# Design review: a minibinder against an iron-only hydrogenase system regulator

A leucine on one of the target's β-strands lay where a loop, a strand and a helix of the starting binder converged. The target was the iron-only hydrogenase system regulator from an Erysipelotrichaceae bacterium, possibly a single domain of it, and the design was a 93-residue minibinder. All structures and binding outcomes here were computed, and none was measured.

Target sequence: MENLGTINIFIHHPDEDITLNIQKLLTSYASLIIGRLGIPDRESGYNLITAIVKGRIEDITSLSNKLNDLDHVSATPVLTTIDIQ

Starting design: SERRLRVRIIDSDGNVIELELVEDDETGTFVLPLRLFPSGDEGDDSDFYDDVDFDIDYDKVSEDDLFSILKLLAKSLMKFFGFSDDYKVIVIE

Modelled complex:
């Protein structure tokens, strides 16, 4: 069953290397990702990347966990079924 | 004509995020102008974010998905900017 959601990727020390690592992970999950939003840092990289995802919850969770393994990165998934209260 | 979906998010403190998804007829892509109006401040275009990077795969998005996506993006931005989790979403066409 497919879920629609976002993964909010907060970058606590934005730089180009961290951004590149995030982009590599997102590319490796390209079939899951249907869009993205980025708030650029004024000097380099991004302060926020929100990946828009549509797919199995297992794949969304896997990507989120791998993003959280990166230094200075916090990734939080938000799903439409979880946001309905 | 062009498709537009505009959403205004107002939190319980009066902070406002305004998102507009506009289809670019020339490229067939969408752009996402973003505006912020912090509570207690008079209107100020210094919080306008026209350099927000946005990309979406149009072939994978239904119209219902688009509205859900805007609500999710608004939630992301509310959290990023530290606005209240208690908010209302107003769809403006």
């Amino acid at each position: 069953m497919e879920n629609l959601g976002t993964i909010n990727i907060f970058i606590h020390h934005p730089d180009e290397d961290i951004t590149l690592n995030i982009q590599k992970l997102l590319t490796s999950y390209a079939s899951l990702i249907i869009g993205r939003l980025g708030i650029p840092d004024r000097e380099s990289g991004y302060n926020l990347i929100t990946a828009i995802v549509k797919g199995r919850i297992e794949d969304i969770t896997s990507l989120s966990n791998k993003l959280n393994d990166l230094d200075h990165v916090s990734a939080t998934p938000v799903l439409t079924t979880i946001d309905i209260q | 004509s062009e498709r537009r979906l505009r959403v205004r998010i107002i939190d319980s403190d009066g902070n406002v995020i305004e998102l507009e998804l506009v289809e670019d007829d020339e490229t067939g892509t969408f752009v996402l102008p973003l505006r912020l109006f912090p509570s207690g401040d008079e209107g100020d275009d210094s919080d306008f974010y026209d350099d927000v990077d946005f990309d979406i795969d149009y072939d994978k998005v239904s119209e219902d998905d688009l509205f859900s996506i805007l609500k999710l993006l608004a939630k992301s931005l509310m959290k990023f900017f530290g606005f209240s989790d208690d908010y209302k979403v107003i769809v403006i066409e």

In the starting model, binder D53, D55 and D57 formed backbone hydrogen bonds with target G38, R36 and I34, respectively, extending the target's sheet. Binder helix residues D65 to F80 crossed the face of that sheet, from target L4 and K54 to F10 and L48.

## Round 1: V52E and D55A

The V52E/D55A variant was predicted to bind far less avidly than the starting design. Binder loop residue V52 had rested against target L37, while strand residue D55 had paired with the backbone of target R36. The variant could not be placed reliably on the target. A charge beside the leucine may have been costly, but neither mutation was tested alone.

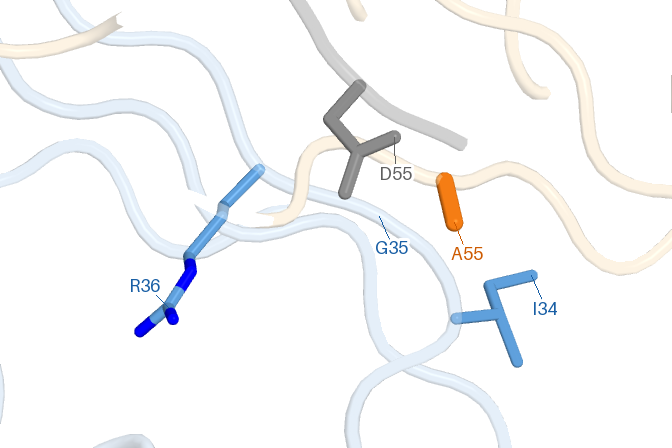
D55A near target I34, G35 and R36, with the old side chain gray, the new one orange and target residues blue. Each close-up shows one of several predicted models, with close polar atoms joined by dashes; the text follows the consensus of the predictions, so the two can differ.

## Round 2: D53S and F80D

Modelling suggested that D53S with F80D greatly hindered recognition relative to the starting design. On the binder strand, S53 kept the backbone bond to target G38 but lost the aspartate's packing and hydrogen bond with target Y46. On the helix, F80 had nestled among target F10, I39, N47 and L48, whereas D80 only grazed target N8 and L48. Either loss could explain the result, as a small charged group is a poor substitute for a ring in mostly nonpolar surroundings.

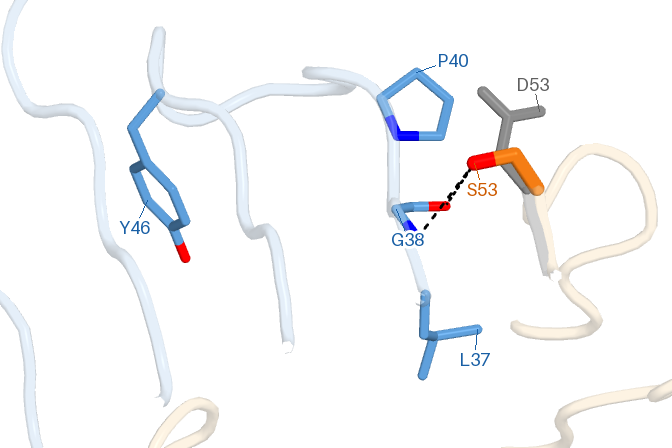
D53S beside target L37, G38, P40 and Y46.

## Round 3: P33V

With P33V, predicted affinity was about level with that of the starting design. Neither proline nor valine at this binder loop position made lasting contact with the target. Binder L77 gained a contact with target L37 to no evident benefit, and the mutation was not kept.

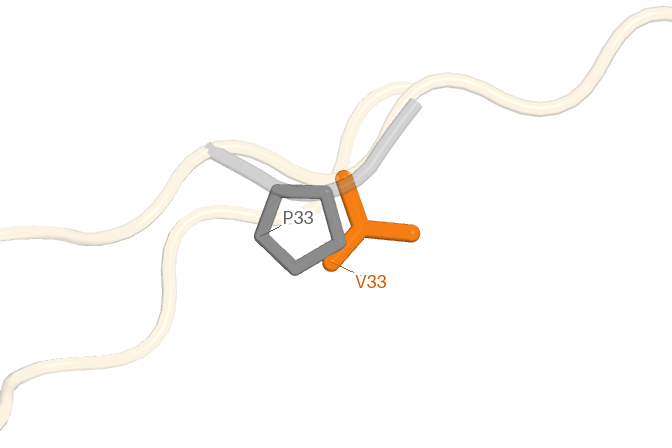
P33V, with no target residue close enough to be drawn.

## Round 4: D51G and K79E

The D51G/K79E variant was expected to bind more avidly than the starting design, and became the best design so far. Binder loop residue D51 had brushed target P40, and glycine lightly touched target G38 and I39 as well. On the helix, E79 lay against target F10 as lysine had. Binder L77 shifted from target I39 to L37, and binder L73 left target T50. Glycine's flexibility may have helped the loop settle, but the contributions of the two mutations could not be separated.

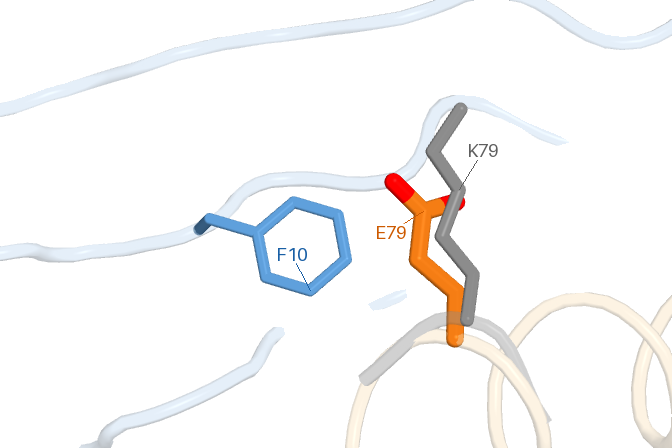
K79E beside target F10.

## Round 5: I56F and K60A

The model indicated that I56F with K60A hindered recognition compared with the best design so far. Binder strand position 56 traded contact with target G35 for I34 and I52. In the following loop, A60 stayed against target I34 and added a backbone hydrogen bond to target K54. However, binder D65 lost its salt bridge to that lysine, and binder K75 left target V78. The bulky ring may have nudged the helix aside. The pair was dropped.

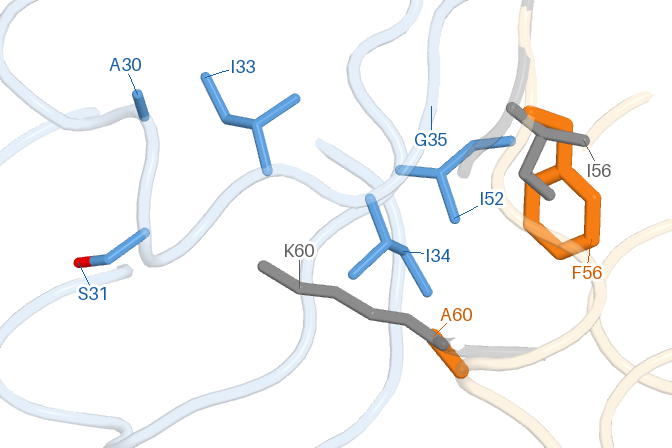
I56F and K60A near target I34, G35 and I52.

## Round 6: G51P and D55Q

G51P and D55Q together lowered predicted affinity relative to the best design so far. Proline in the binder loop retained only the faint contact with target P40, while Q55 preserved the strand's backbone bond to target R36. Proline's restricted backbone may have suited the approach to the strand less well than glycine, although a cost from glutamine could not be excluded.

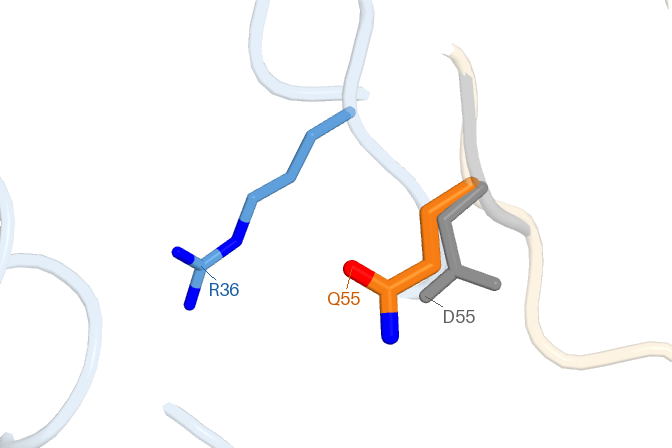
D55Q beside target R36.

## Round 7: F54Q and K60Y

The F54Q/K60Y variant was predicted to bind much less avidly than the best design so far. Binder strand residue F54 had covered target L37, and loop residue K60 had leaned on target I34. No dependable bound arrangement emerged, leaving the new contacts unknown. Replacing a hydrophobic ring with a polar amide was a plausible cause, but tyrosine might also have crowded the loop.

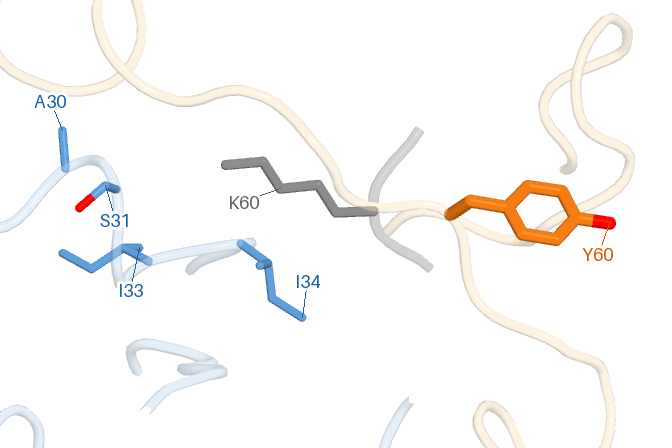
K60Y near target A30, S31, I33 and I34.

## Round 8: S76A

Modelling suggested that S76A enhanced recognition over the best design so far, and it was carried forward with D51G and K79E. Serine on the binder helix had hydrogen-bonded to target N8 and sat against target T50. Alanine kept only the T50 contact, and binder I69 drew away from target I52. Alanine favors helices and has no hydroxyl to strip of water on binding, which may have outweighed the lost bond.

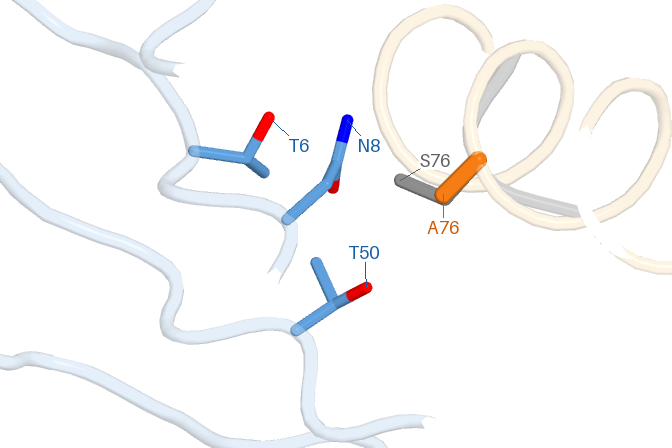
S76A facing target T6, N8 and T50.

## Round 9: D53E

With D53E, computed affinity fell below that of the best design so far. Glutamate on the binder strand retained the hydrogen bonds to target G38 and Y46, but its packing moved from target G38 to P40. Since the charge was unchanged, the extra methylene probably fitted less well over the target glycine. New contacts elsewhere, including binder F81 with target I39, did not compensate.

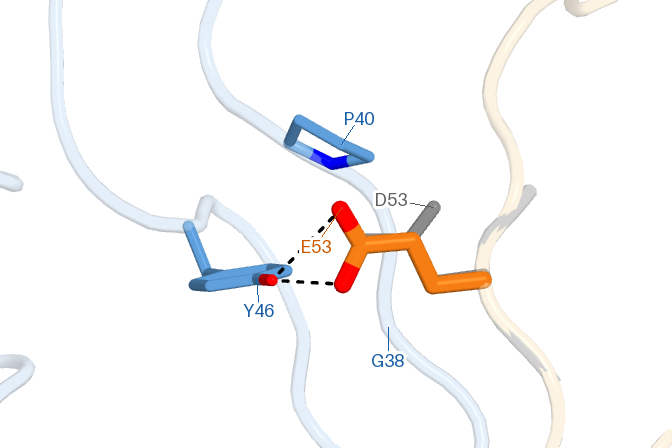
D53E beside target G38, P40 and Y46.

## Round 10: D65Q and L77V

The D65Q/L77V variant was expected to bind far less avidly than the best design so far. Both mutations lay on the binder helix. Neutral Q65 still met target L4 but could not form the salt bridge to target K54. Binder L77 had reached target L37, whereas the shorter valine merely skimmed target I39. Lost charge pairing and reduced hydrophobic cover may both have contributed.

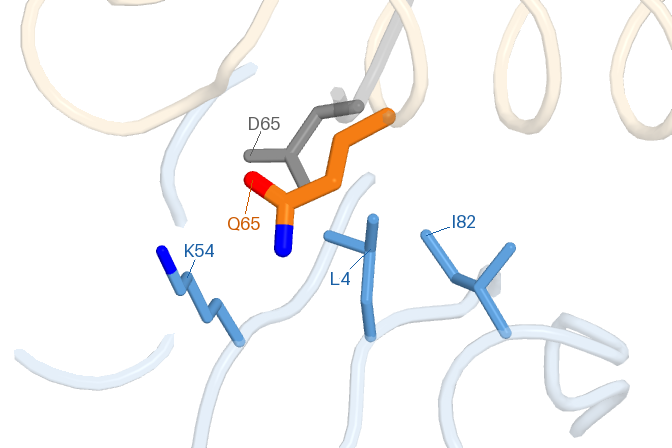
D65Q near target L4, K54 and I82.

## Round 11: D57T and D65S

In the model, D57T with D65S severely hindered recognition compared with the best design so far. Binder loop position 57 lost its backbone bond to target I34, and binder K60 also parted from that isoleucine. On the helix, S65 had no salt bridge to target K54 and scarcely reached target L4. Together, the mutations appeared to loosen this end of the interface.

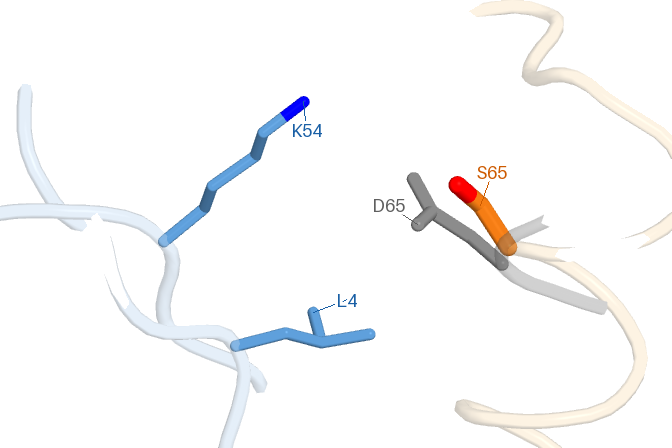
D65S near target L4 and K54.

## Round 12: L77K

L77K sharply lowered predicted affinity relative to the best design so far. The leucine on the binder helix had lain against target L37, and with lysine there the model found no trustworthy placement for the binder. The likely reason was the cost of burying a charge against a nonpolar part of the sheet.

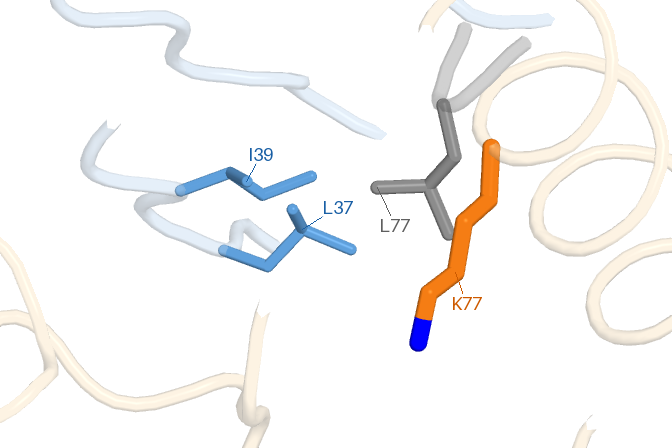
L77K near target L37 and I39.

## Round 13: D53E and D64K

The D53E/D64K variant was predicted to bind much less avidly than the best design so far. Binder E53 again shifted its packing from target G38 to P40, and binder L72 lost touch with target I84. Position 64 on the binder helix had no persistent target contact before or after. The drop exceeded that for D53E alone, suggesting an added cost from the charge reversal, which the contacts did not clearly explain.

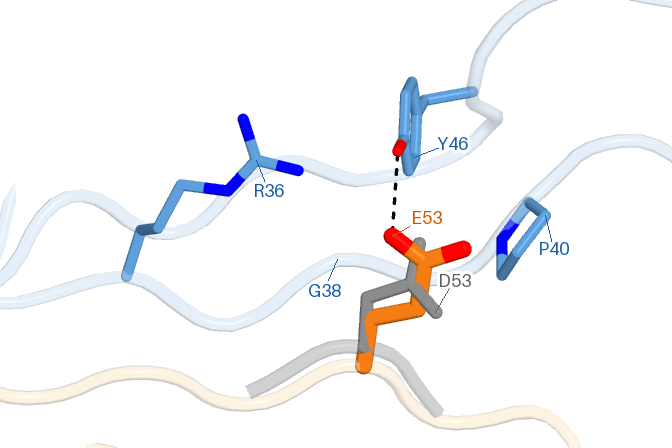
D53E with target R36, G38, P40 and Y46.

## Round 14: I56L and K60A

Modelling suggested that I56L with K60A enhanced recognition over the best design so far, and both were kept. Binder L56 exchanged contact with target G35 for I34 and I52, while A60 stayed on target I34 and gained a backbone hydrogen bond to target K54. Binder F54 also reached target I52.

The mutated positions had the same partners as in round 5, but this time the salt bridge from binder D65 survived. Leucine therefore seemed to fit better than phenylalanine, although S76A was now present too and K60A was never tested alone.

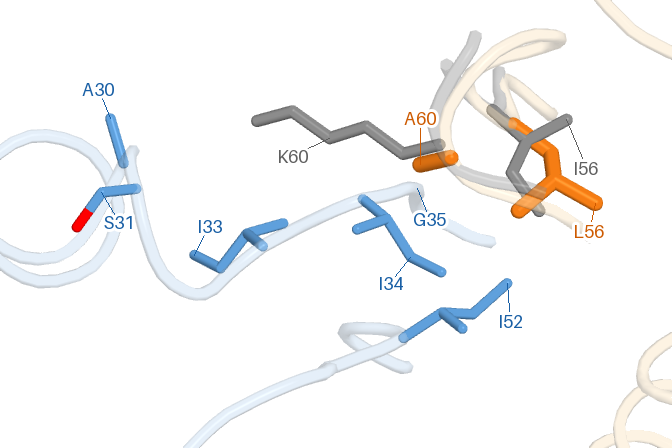
I56L and K60A near target I34, G35 and I52.

## Round 15: D65Q and I69V

With D65Q and I69V, computed affinity fell far below that of the best design so far. On the binder helix, Q65 kept its contact with target L4 but gave up the salt bridge to target K54. V69 touched target I52 as well as L4, while binder K71 lost its hold on target I84 and Q85. Removing the charge at position 65 again accompanied a large loss, though always alongside another mutation.

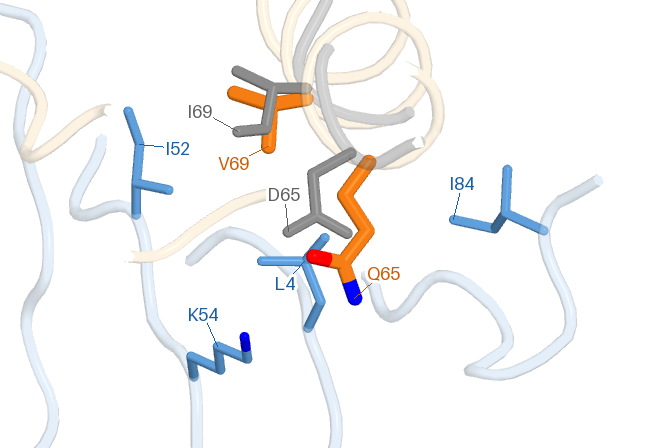
D65Q and I69V near target L4, I52, K54 and I84.

## Round 16: L72V

The L72V variant was expected to bind far less avidly than the best design so far. From the middle of the binder helix, leucine had spanned target G5, T6, V78, T80 and I84. Valine no longer reached G5 or I84, and the salt bridge between binder D65 and target K54 also disappeared. A shorter, β-branched side chain probably underfilled this spot and altered how the helix sat.

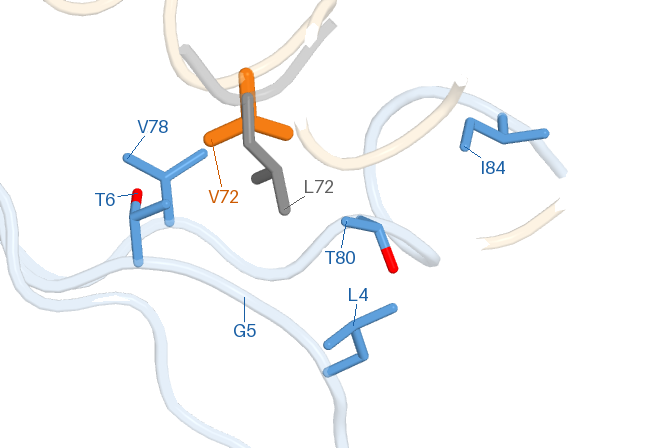
L72V among target G5, T6, V78, T80 and I84.

## Round 17: D53E

The model indicated that D53E, now alongside L56 and A60, greatly hindered recognition relative to the best design so far. The binder glutamate once more kept its hydrogen bonds while packing against target P40 in place of G38. Binder D65, K71 and K75 also lost interactions with target K54, Q85 and V78, respectively. A small misfit on the strand may thus have spread to the helix.

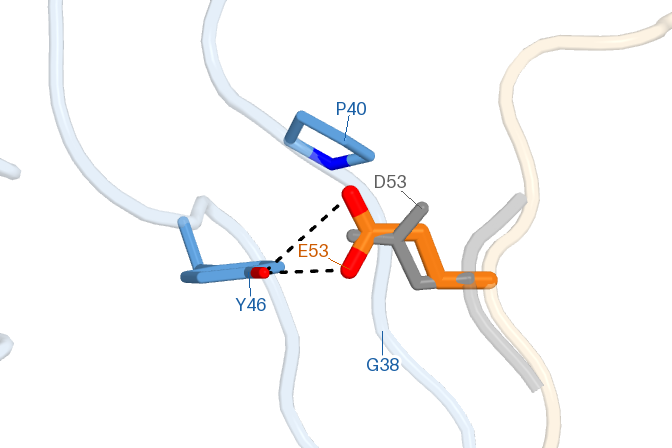
D53E near target G38, P40 and Y46.

## Round 18: D53E and I69V

D53E with I69V left predicted affinity far lower than that of the best design so far. Binder E53 showed the same shift toward target P40, and V69 on the helix added target I52 to its contact with L4. Binder K71 and L72 both separated from target I84. Because D53E alone had already caused a large drop, the effect of I69V remained unresolved.

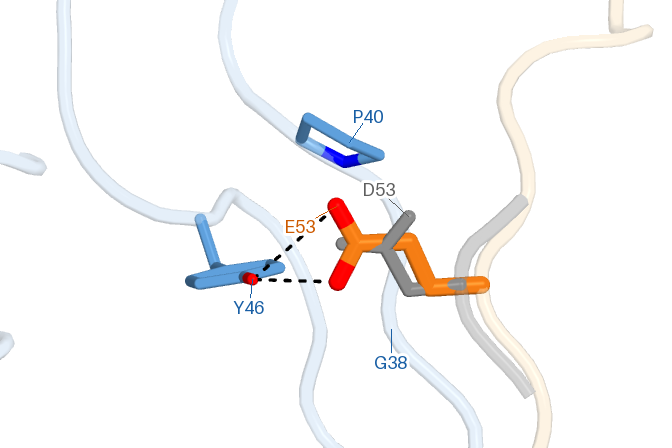
D53E alongside target G38, P40 and Y46.

## The overall best design

The best design came from round 14 and carried D51G, I56L, K60A, S76A and K79E. It was predicted to bind far better than the starting design, and its interface was modelled with confidence.

Final design: SERRLRVRIIDSDGNVIELELVEDDETGTFVLPLRLFPSGDEGDDSDFYDGVDFDLDYDAVSEDDLFSILKLLAKALMEFFGFSDDYKVIVIE

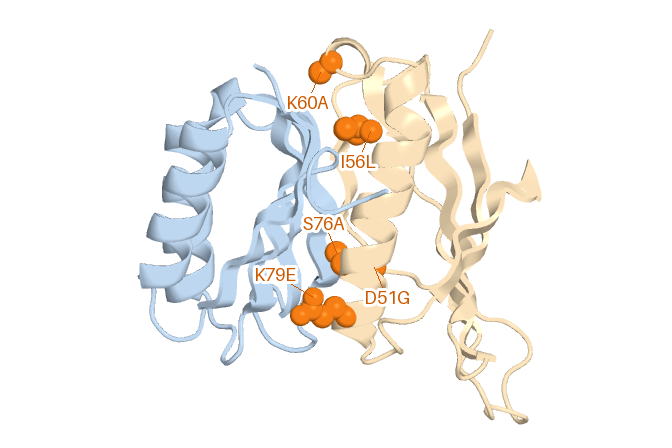
The final complex, with the target pale blue, the binder pale orange and side chains that differ from the start as orange spheres.

## What this target wants from a binder

The predictions favored a binder strand paired with target I34 to G38, backed by a helix laying hydrophobic side chains across the sheet. Leucines at binder positions 72 and 77 had direct support from single mutations, the former reaching target G5, T6 and V78 and the latter covering target L37. Binder F54 and F80 appeared to supply useful aromatic packing, though they were only changed in pairs. Binder L73 also met target L37 but was never varied.

Among polar contacts, the predictions favored aspartate at binder position 53, beside target G38 and Y46, and less conclusively at 65, opposite target K54. Alanine was preferred to serine at binder position 76 despite the loss of a hydrogen bond. Binder G51 with E79, and L56 with A60, were favored as pairs.

The clearest changes to avoid in the binder were lengthening D53 to glutamate, shortening L72 to valine and charging position 77 with lysine. Paired mutations also argued against polar replacements for V52, F54 or F80, phenylalanine at 56 and a neutral residue at 65. Even substitutions that preserved charge or hydrophobicity could carry a large predicted cost when they changed a side chain's reach.